The surface covered by the binder ran from the target's N-terminal loop, along a short glycine-containing strand, and across to a helix, with a second strand at its edge. The target was a PDZ domain-containing protein from Pseudomonadota, and the binder was a nanobody, numbered here sequentially along its chain rather than by an antibody scheme. Every structure and binding outcome below came from computational prediction, not from measurement.

Target sequence: MQQRLGIGFEFSKKTTGAHVLQVEQQSIAESAGLQAGVVILEMAGSTLKESNDVIDAVKRQAPGTWLPLKVMREGMITEIIAKFPPLAK

Starting nanobody: QVQLVESGGGLVQAGGSLRLACIASGRTSRLKVMAWFRQAPGKEREFVAAINWSDGRTYYGESVKGRFTISRDNAKNTVYLQMNRLKPEDTAVYFCAARVIFYDSDNNESDYNFWGQGTQVTVSS

The two are predicted to dock like this:
């Protein structure tokens, strides 16, 4: 199964981040506490500069590893962890 | 609303080439990604290729990498699939798909909101 975080988003240079619009039920994103309305600013310590950065970060994430996200919610910046499960048999 | 219409399908001998086109119409100003999927008889629909509408970055399924090329013409709201060195295993109905938001992957068919009717590609041995 191809790894995914489970988000739909918009990206705008004005707002500098991935604006989460949708979070899939029972996804890694949901388990990490992402919600619609959150802005993801960094993934794995790297500032998101364009929409492809999100896809690239997820593709680079090995199964069974953790992906730190810097997020902004209601003007407050926090860090959350997206935990990617090990490969299923 | 976005409408997608595929063309360019047909019958071709193994080793041959075909070029598919998908023209988007309607509210196309917000298109973010366009993609091709295919479905062979008795199989699940399979991701073929995708292209980011704004920057032209491409993604390919493993079975077609190196043989197929996805491209776009933003002025014509058209995406193309150049299929080279075709094999009988490439026989399928090819579907154009589009979405108006980004997702964190390109190959999940459930993330695509707009679909064409499909065009048949048949590769004879």
């Amino acid at each position: 199964m191809q790894q995914r975080l489970g988000i739909g988003f918009e990206f705008s240079k004005k707002t500098t981040g991935a604006h989460v619009l949708q979070v899939e039920q029972q996804s890694i994103a949901e388990s990490a506490g992402l919600q619609a309305g959150v802005v993801i600013l960094e993934m794995a310590g790297s500032t998101l500069k364009e929409s492809n950065d999100v896809i690239d970060a997820v593709k680079r994430q090995a199964p069974g590893t953790w992906l730190p996200l810097k997020v902004m919610r209601e003007g407050m910046i926090t860090e959350i962890i997206a935990k990617f499960p090990p490969l299923a048999k | 609303q976005v409408q997608l219409v595929e063309s360019g399908g047909g019958l071709v001998q193994a080793g041959g080439s075909l070029r598919l086109a998908c023209i988007a119409s309607g509210r196309t100003s917000r298109l973010k990604v366009m993609a091709w999927f295919r479905q062979a008889p008795g199989k699940e629909r399979e991701f073929v290729a995708a292209i980011n509408w704004s920057d032209g970055r491409t993604y390919y399924g493993e079975s077609v990498k190196g043989r197929f090329t996805i491209s776009r013409d933003n002025a014509k709201n058209t995406v193309y699939l150049q299929m080279n060195r075709l094999k009988p295993e490439d026989t399928a109905v090819y579907f154009c798909a589009a979405r108006v938001i980004f997702y964190d992957s390109d190959n999940n068919e459930s993330d695509y909101n707009f679909w064409g009717q499909g065009t048949q590609v048949t590769v004879s041995s």

In the starting model, the binder's CDR3 lay along the target's Arg4 to Phe9 and reached Gln2, Leu21 and Gln22. CDR2 met the helix, including the target's Asn52, Ile55, Asp56 and Lys59, while Lys32 in CDR1 formed a salt bridge with the target's Glu10. All edits were made to the binder. Each trial began from, and was compared with, the best design so far, called the incumbent.

Trial 1, Y59L/F102A, was flagged for a large predicted loss of affinity. In the incumbent, Tyr59 in CDR2 hydrogen-bonded to the target's Asn52 and rested against Ile55 and Lys59. Phe102 in CDR3 paired its backbone with the target's Phe9 and contacted both that residue and Ser51. The variant could not be placed reliably on the target. Removing both aromatic rings may have cost too much buried surface, but neither edit could be blamed alone.

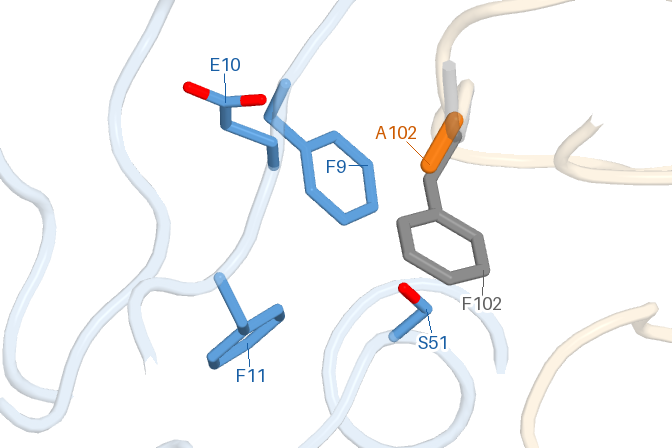
F102A beside the target's Phe9, Glu10, Phe11 and Ser51, with the old side chain in gray, the new one in orange and target residues in blue. Each close-up shows one of several predicted models, with close polar atoms joined by dashes; the description keeps to bonds found in a majority of the models.

In trial 2, the predicted effect of R57L/F102Q was far weaker engagement than the incumbent's. Arg57 in CDR2 had leaned on the target's Asn52 and formed a salt bridge with Asp56, which leucine cannot do. Glutamine, meanwhile, replaced the ring next to the target's Phe9 with a flexible polar group. Again no dependable complex emerged.

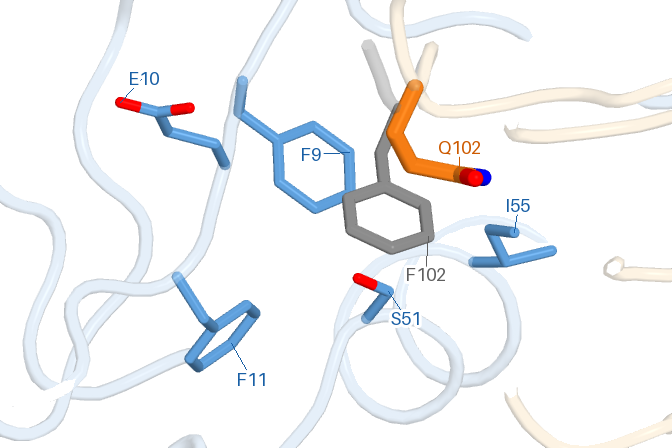
F102Q among the target's Phe9, Glu10, Phe11, Ser51 and Ile55.

Trial 3, F102S/D106W, left predicted affinity about as it was, and the incumbent stayed. Ser102 kept the backbone hydrogen bond and contact with the target's Phe9 but lost Ser51. In CDR3, Asp106 had only grazed the target's Lys59, whereas Trp106 settled against Ile55, which the binder's Tyr59 no longer touched. A ring at 102 was therefore dispensable in this pairing, although the tryptophan may have offset its loss.

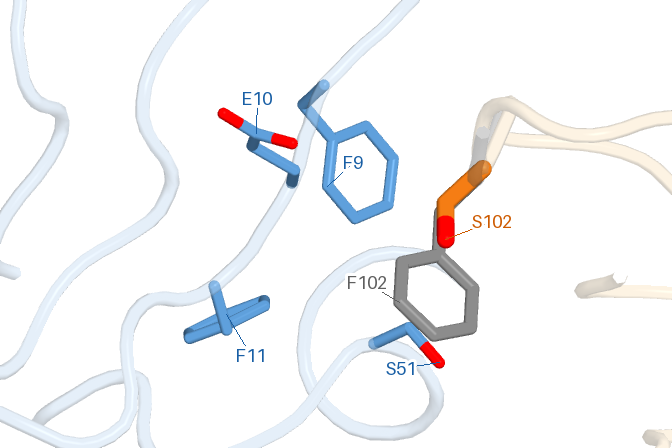
F102S with the target's Phe9, Glu10, Phe11 and Ser51.

In trial 4, R30Q/D55Y was a probable wash in the model and was not kept. Position 30 in CDR1 had no lasting target contact with either side chain. Asp55 in CDR2 had hydrogen-bonded to the target's Asn52 while sitting near the like-charged Glu50. Tyrosine gave up both the bond and the repulsion and lay against Glu50, and the binder's Tyr59 gained a hydrogen bond to Asp56. These gains and losses may have cancelled.

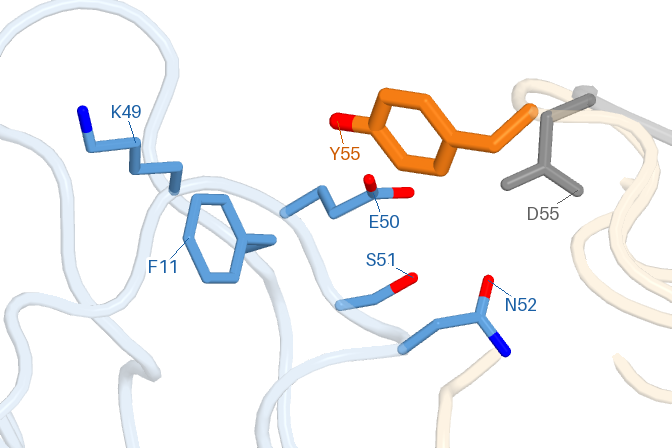
D55Y near the target's Lys49, Glu50, Ser51 and Asn52.

The variant in trial 5, Y103H/N107D, showed a predicted gain in affinity and became the incumbent. Both positions lie in CDR3. Tyr103 had covered the target's Ile7 and Gly8 and hydrogen-bonded to Gln22. The smaller histidine stayed against Gly8 and bonded instead to the backbone of Ile7. Asp107 exchanged the asparagine's hydrogen bond to the target's Gln2 for simple contact. A closer fit to the strand or the added negative charge could have helped, but the two were not separated.

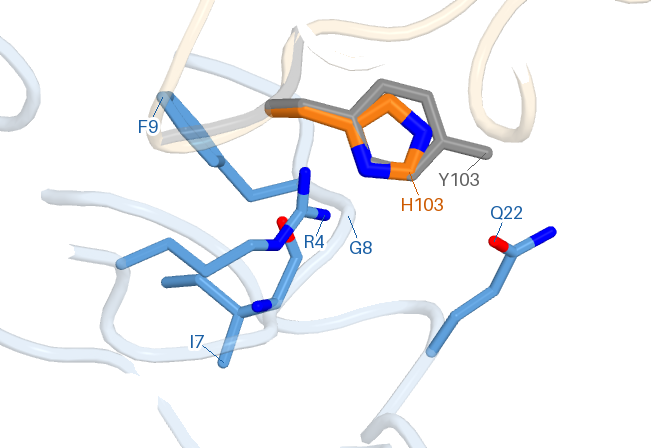
Y103H with the target's Arg4, Ile7, Gly8, Phe9 and Gln22.

Trial 6, D104G/D106A, drew a flag for a steep predicted fall in affinity. The binder's Asp106 had merely brushed the target's Ile55, but Asp104 in CDR3 was deeply engaged. It contacted the target's Arg4, Leu5, Ile7 and Val58, hydrogen-bonded to the backbone of Leu5, Gly6 and Ile7, and paired its own backbone with Ile7. This resembles the way PDZ domains cradle a peptide's terminal carboxylate. The variant had no trustworthy placement, plausibly because glycine offers no such group, though both aspartates were removed together.

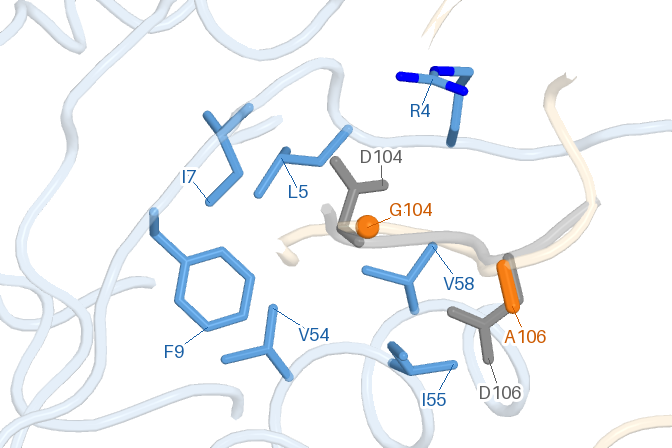
D104G/D106A laid onto the earlier design's pose, with the target's Arg4, Leu5, Ile7, Ile55 and Val58.

In trial 7, D107Q reduced predicted engagement relative to the incumbent. Gln107 kept the contact with the target's Gln2 and even added a hydrogen bond to it, so the contacts did not explain the decline. Because this edit came alone, it did show that the model preferred aspartate here, perhaps for its charge or shorter side chain. An extra hydrogen bond need not mean a better design.

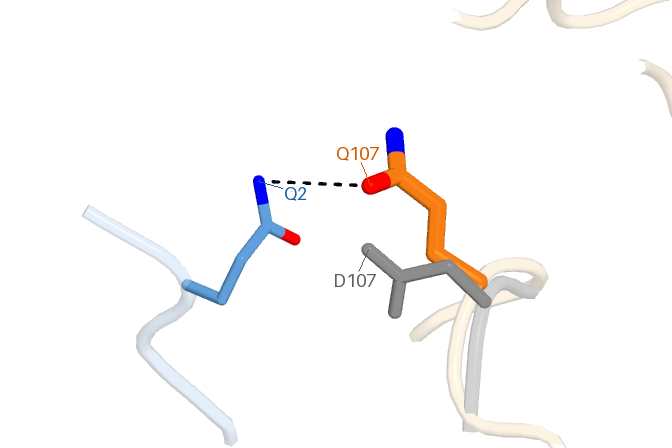
D107Q next to the target's Gln2.

Trial 8, R57K/I101H, weakened predicted affinity. Lys57 preserved arginine's contact with the target's Asn52 and its salt bridge to Asp56, and the binder's Tyr59 gained a bond to Asp56. In CDR3, Ile101 had nestled against the target's Gly8, Leu21 and Gln22. Of these, histidine kept only Leu21, while adding a hydrogen bond to Glu10. Poorer nonpolar packing was a plausible cause, though the edits were not tested singly.

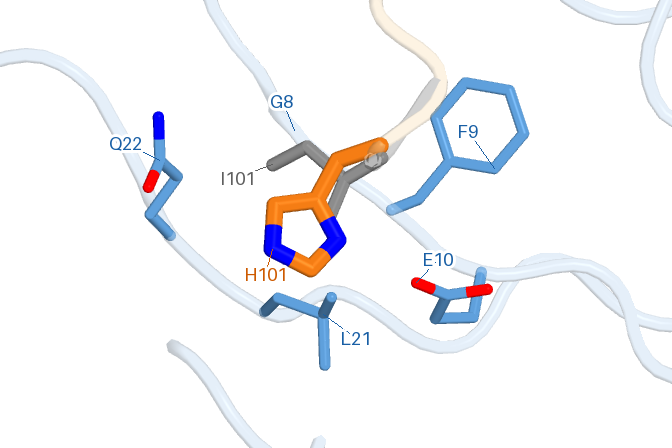
I101H among the target's Gly8, Phe9, Glu10, Leu21 and Gln22.

In trial 9, Y59I/D111R came out as a probable severe impairment of modelled binding. Isoleucine shortened the side chain that had reached the target's Ile55 and Lys59. Asp111 in CDR3 had formed a salt bridge with the target's Arg4, despite lying close to the like-charged Glu24. Arginine would ease that repulsion but set a positive charge beside Arg4. The model found no convincing pose, and either edit could have been responsible.

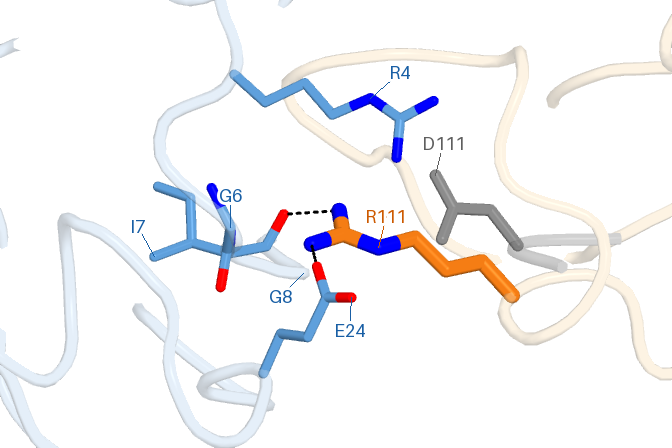
D111R with the target's Arg4, Gly6, Ile7, Gly8 and Glu24.

The variant in trial 10, H103S/N108Y, registered a loss in predicted affinity. Ser103 lost histidine's bond to the target's Ile7 backbone and its seat on Gly8, only skimming Arg4, Ile7, Phe9 and Ile55. Tyr108 in CDR3 lay against the target's Arg4 as asparagine had, while the binder's Asp107 lost touch with Gln2. Serine may have been too small to cover the strand, or tyrosine may have disturbed the neighbouring loop.

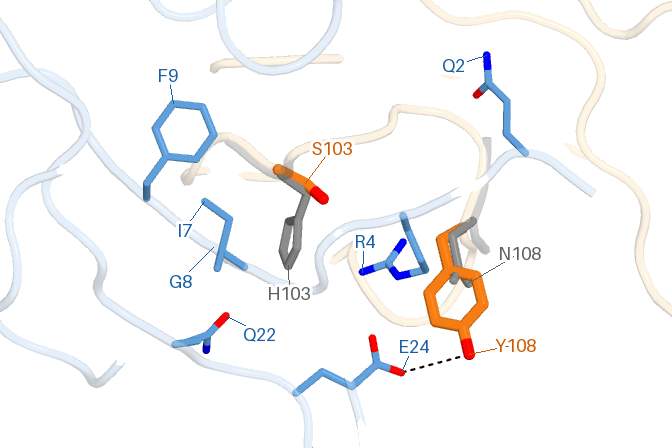
H103S/N108Y with the target's Gln2, Arg4, Ile7, Gly8 and Phe9.

Trial 11, H103Q/D104W, was flagged for a large drop in predicted affinity. The edits replaced both the histidine on the target's Gly8 and the aspartate held by the backbone of Leu5 to Ile7, and no reliable complex was obtained. Tryptophan is bulky and cannot accept hydrogen bonds as a carboxylate does, so it probably suited that site poorly. Glutamine's share remained unknown.

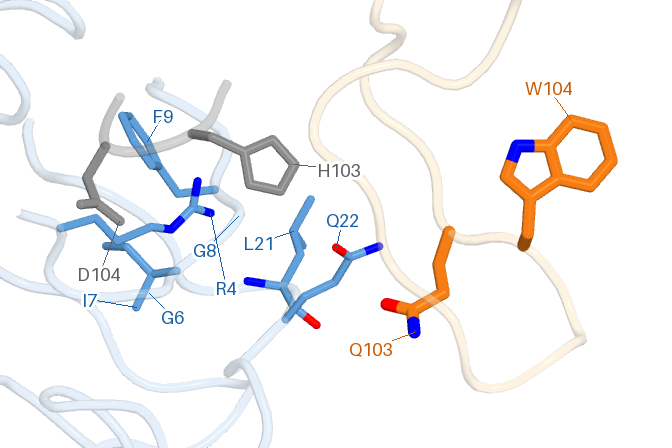
H103Q/D104W laid onto the earlier design's pose, with the target's Arg4, Gly6, Ile7, Gly8 and Phe9.

In trial 12, the effect of R57T was lower predicted engagement than the incumbent's. Threonine still touched the target's Asn52 and gained a hydrogen bond to it, but the salt bridge to Asp56 disappeared. With no second edit involved, this suggested that a long, positively charged side chain was worth more here than a short polar one.

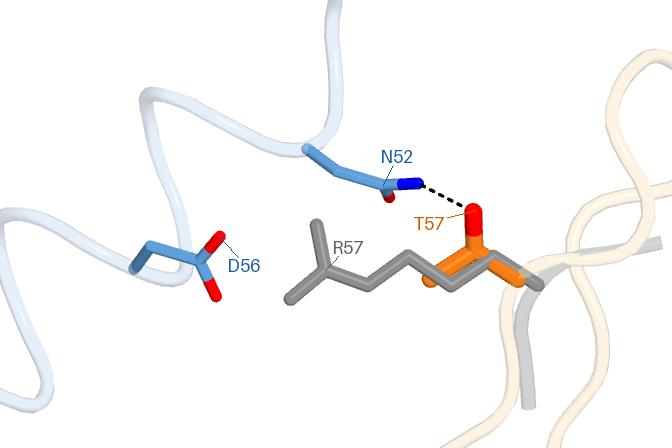
R57T beside the target's Asn52 and Asp56.

Trial 13, D55E/R57K, left expected affinity essentially unchanged and was not carried forward. Glu55 remained near the target's Glu50 and lost the hydrogen bond to Asn52. Lys57 again held the salt bridge to the target's Asp56, to which the binder's Tyr59 also bonded. Lysine thus looked like an acceptable stand-in for arginine, which made the histidine the likelier, though unproven, problem in trial 8.

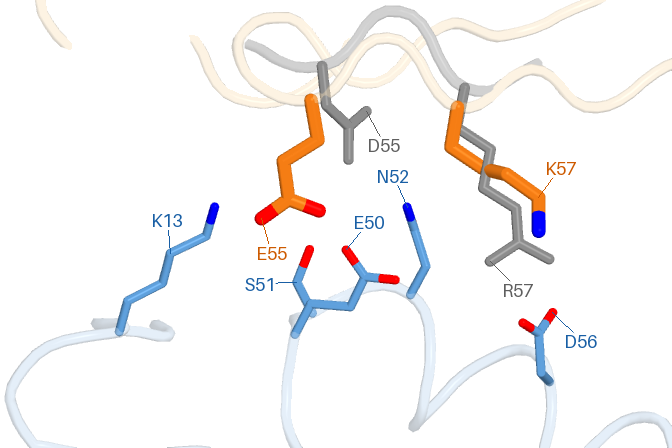
D55E/R57K with the target's Glu50, Ser51, Asn52 and Asp56.

In trial 14, D104I/D111Y was a probable major impairment, with far weaker predicted binding. Both carboxylates that had met the target's N-terminal loop were gone, one from the Leu5 to Ile7 backbone and one from the salt bridge with Arg4. The variant could not be docked with any certainty. Isoleucine would leave those backbone groups without a polar partner, and tyrosine cannot balance arginine's charge, so both edits may have contributed.

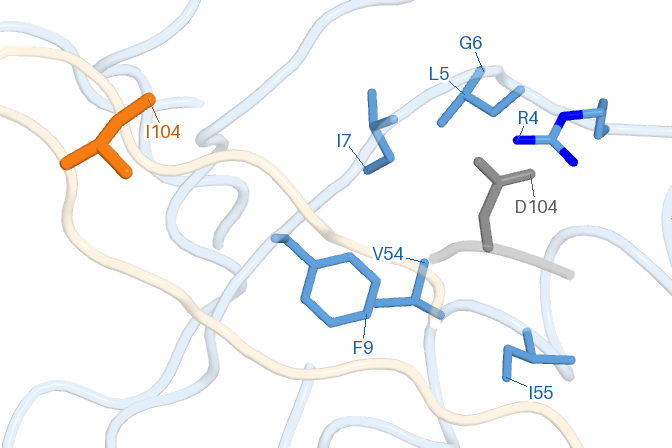
D104I laid onto the earlier design's pose, with the target's Arg4, Leu5, Gly6, Ile7 and Phe9.

The variant in trial 15, F102Y/D106T, gained predicted affinity and took over as the incumbent. Tyr102 kept phenylalanine's backbone bond to the target's Phe9 and its contacts with Phe9 and Ser51. Thr106, like aspartate, only brushed the target's Ile55, and the binder's Tyr59 lost contact with Lys59. The contacts did not account for the improvement, and neither the added hydroxyl on the ring nor the removed charge could be credited alone.

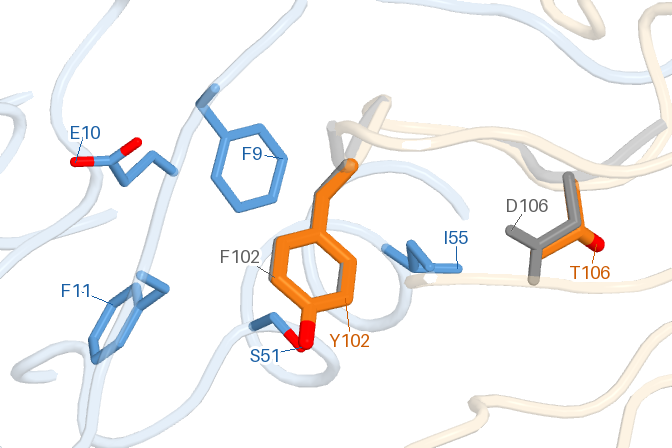
F102Y/D106T with the target's Phe9, Glu10, Phe11, Ser51 and Ile55.

Trial 16, D55A/T106K, raised a flag for a large predicted affinity loss. Ala55 made no sustained target contact, giving up the bond to the target's Asn52 along with the repulsion from Glu50. Lys106 pressed against the target's Ile55, which the binder's Tyr59 no longer touched. Similar contact changes had been tolerated in trials 3, 4 and 13, so they did not explain so large a fall. A positive charge near the target's Lys59 was one possible cause.

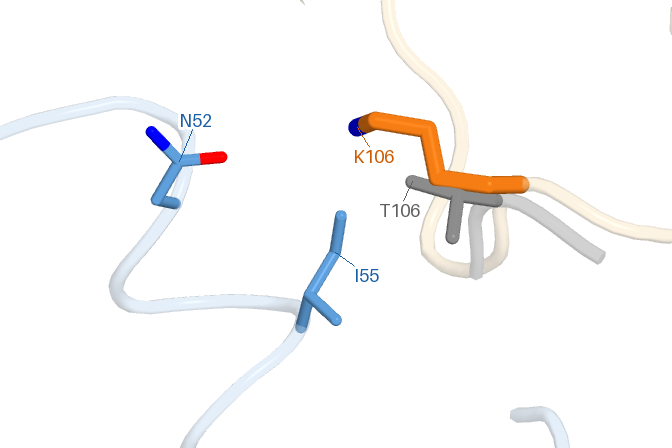
T106K beside the target's Asn52 and Ile55.

In trial 17, R99P improved predicted engagement relative to the incumbent and was kept. Neither arginine nor proline at this CDR3 position made lasting contact with the target. Elsewhere, the binder's Asn52 came to rest against the target's Asn52, and Tyr59 bonded to Asp56 and regained Lys59, while His103 lost its bond to the Ile7 backbone. The benefit was presumably indirect, since proline restricts backbone motion and may have held the loop in a favorable shape.

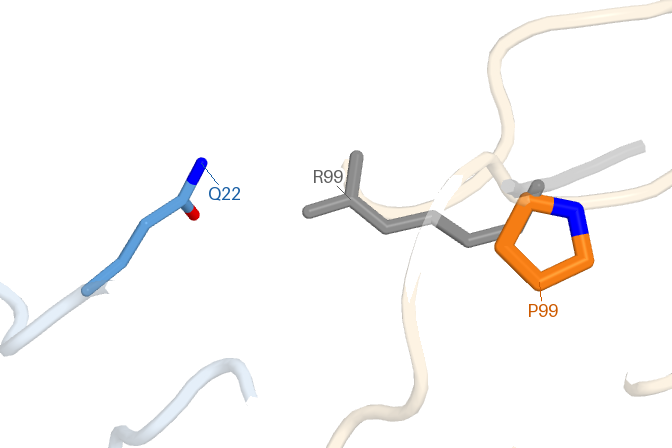
R99P with the target's Gln22.

The best design overall carried R99P/F102Y/Y103H/D106T/N107D. It had a confidently modelled interface, and its predicted binding was far better than that of the start.

Final nanobody: QVQLVESGGGLVQAGGSLRLACIASGRTSRLKVMAWFRQAPGKEREFVAAINWSDGRTYYGESVKGRFTISRDNAKNTVYLQMNRLKPEDTAVYFCAAPVIYHDSTDNESDYNFWGQGTQVTVSS

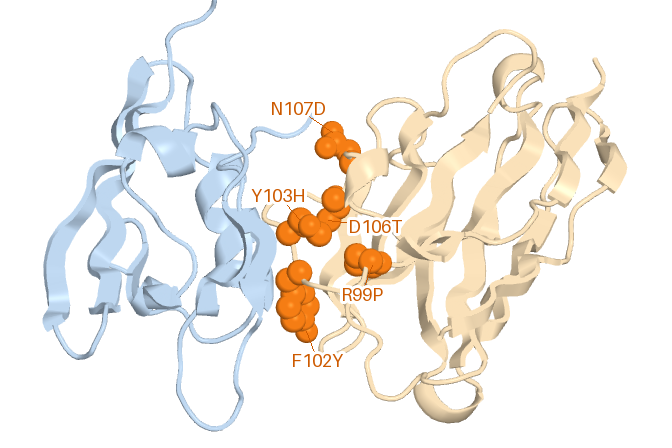
The whole final complex, with the target in pale blue, the binder in pale orange and the side chains that differ from the start as orange spheres.

For this target, the predictions favored a CDR3 laid along the exposed strand, with the binder's Asp104 held by the backbone of the target's Leu5, Gly6 and Ile7. Every variant lacking that aspartate fared far worse, although each also carried another edit. Beside it, the favored design had a nonpolar Ile101 against the target's Gly8, Leu21 and Gln22, and Tyr102 paired with Phe9 and reaching Glu10, Phe11 and Ser51. Histidine was retained at 103, though it had no lasting contact in the final model. Small polar or acidic side chains met the target's N-terminal loop: Thr106 and Asp107 at Gln2, and Ser105, Asn108 and Asp111 at Arg4.

Beyond CDR3's contacts, the predictions favored proline at binder position 99 and a positive side chain at 57 for the target's Asp56. Tyr59 spanned the target's helix, and Lys32 kept its salt bridge with Glu10. The clearest things to avoid were threonine at 57 and glutamine at 107. Evidence from paired edits also argued against replacing Asp104 or Asp111, putting an aliphatic residue at 59, histidine at 101 or serine at 103, and combining alanine at 55 with lysine at 106.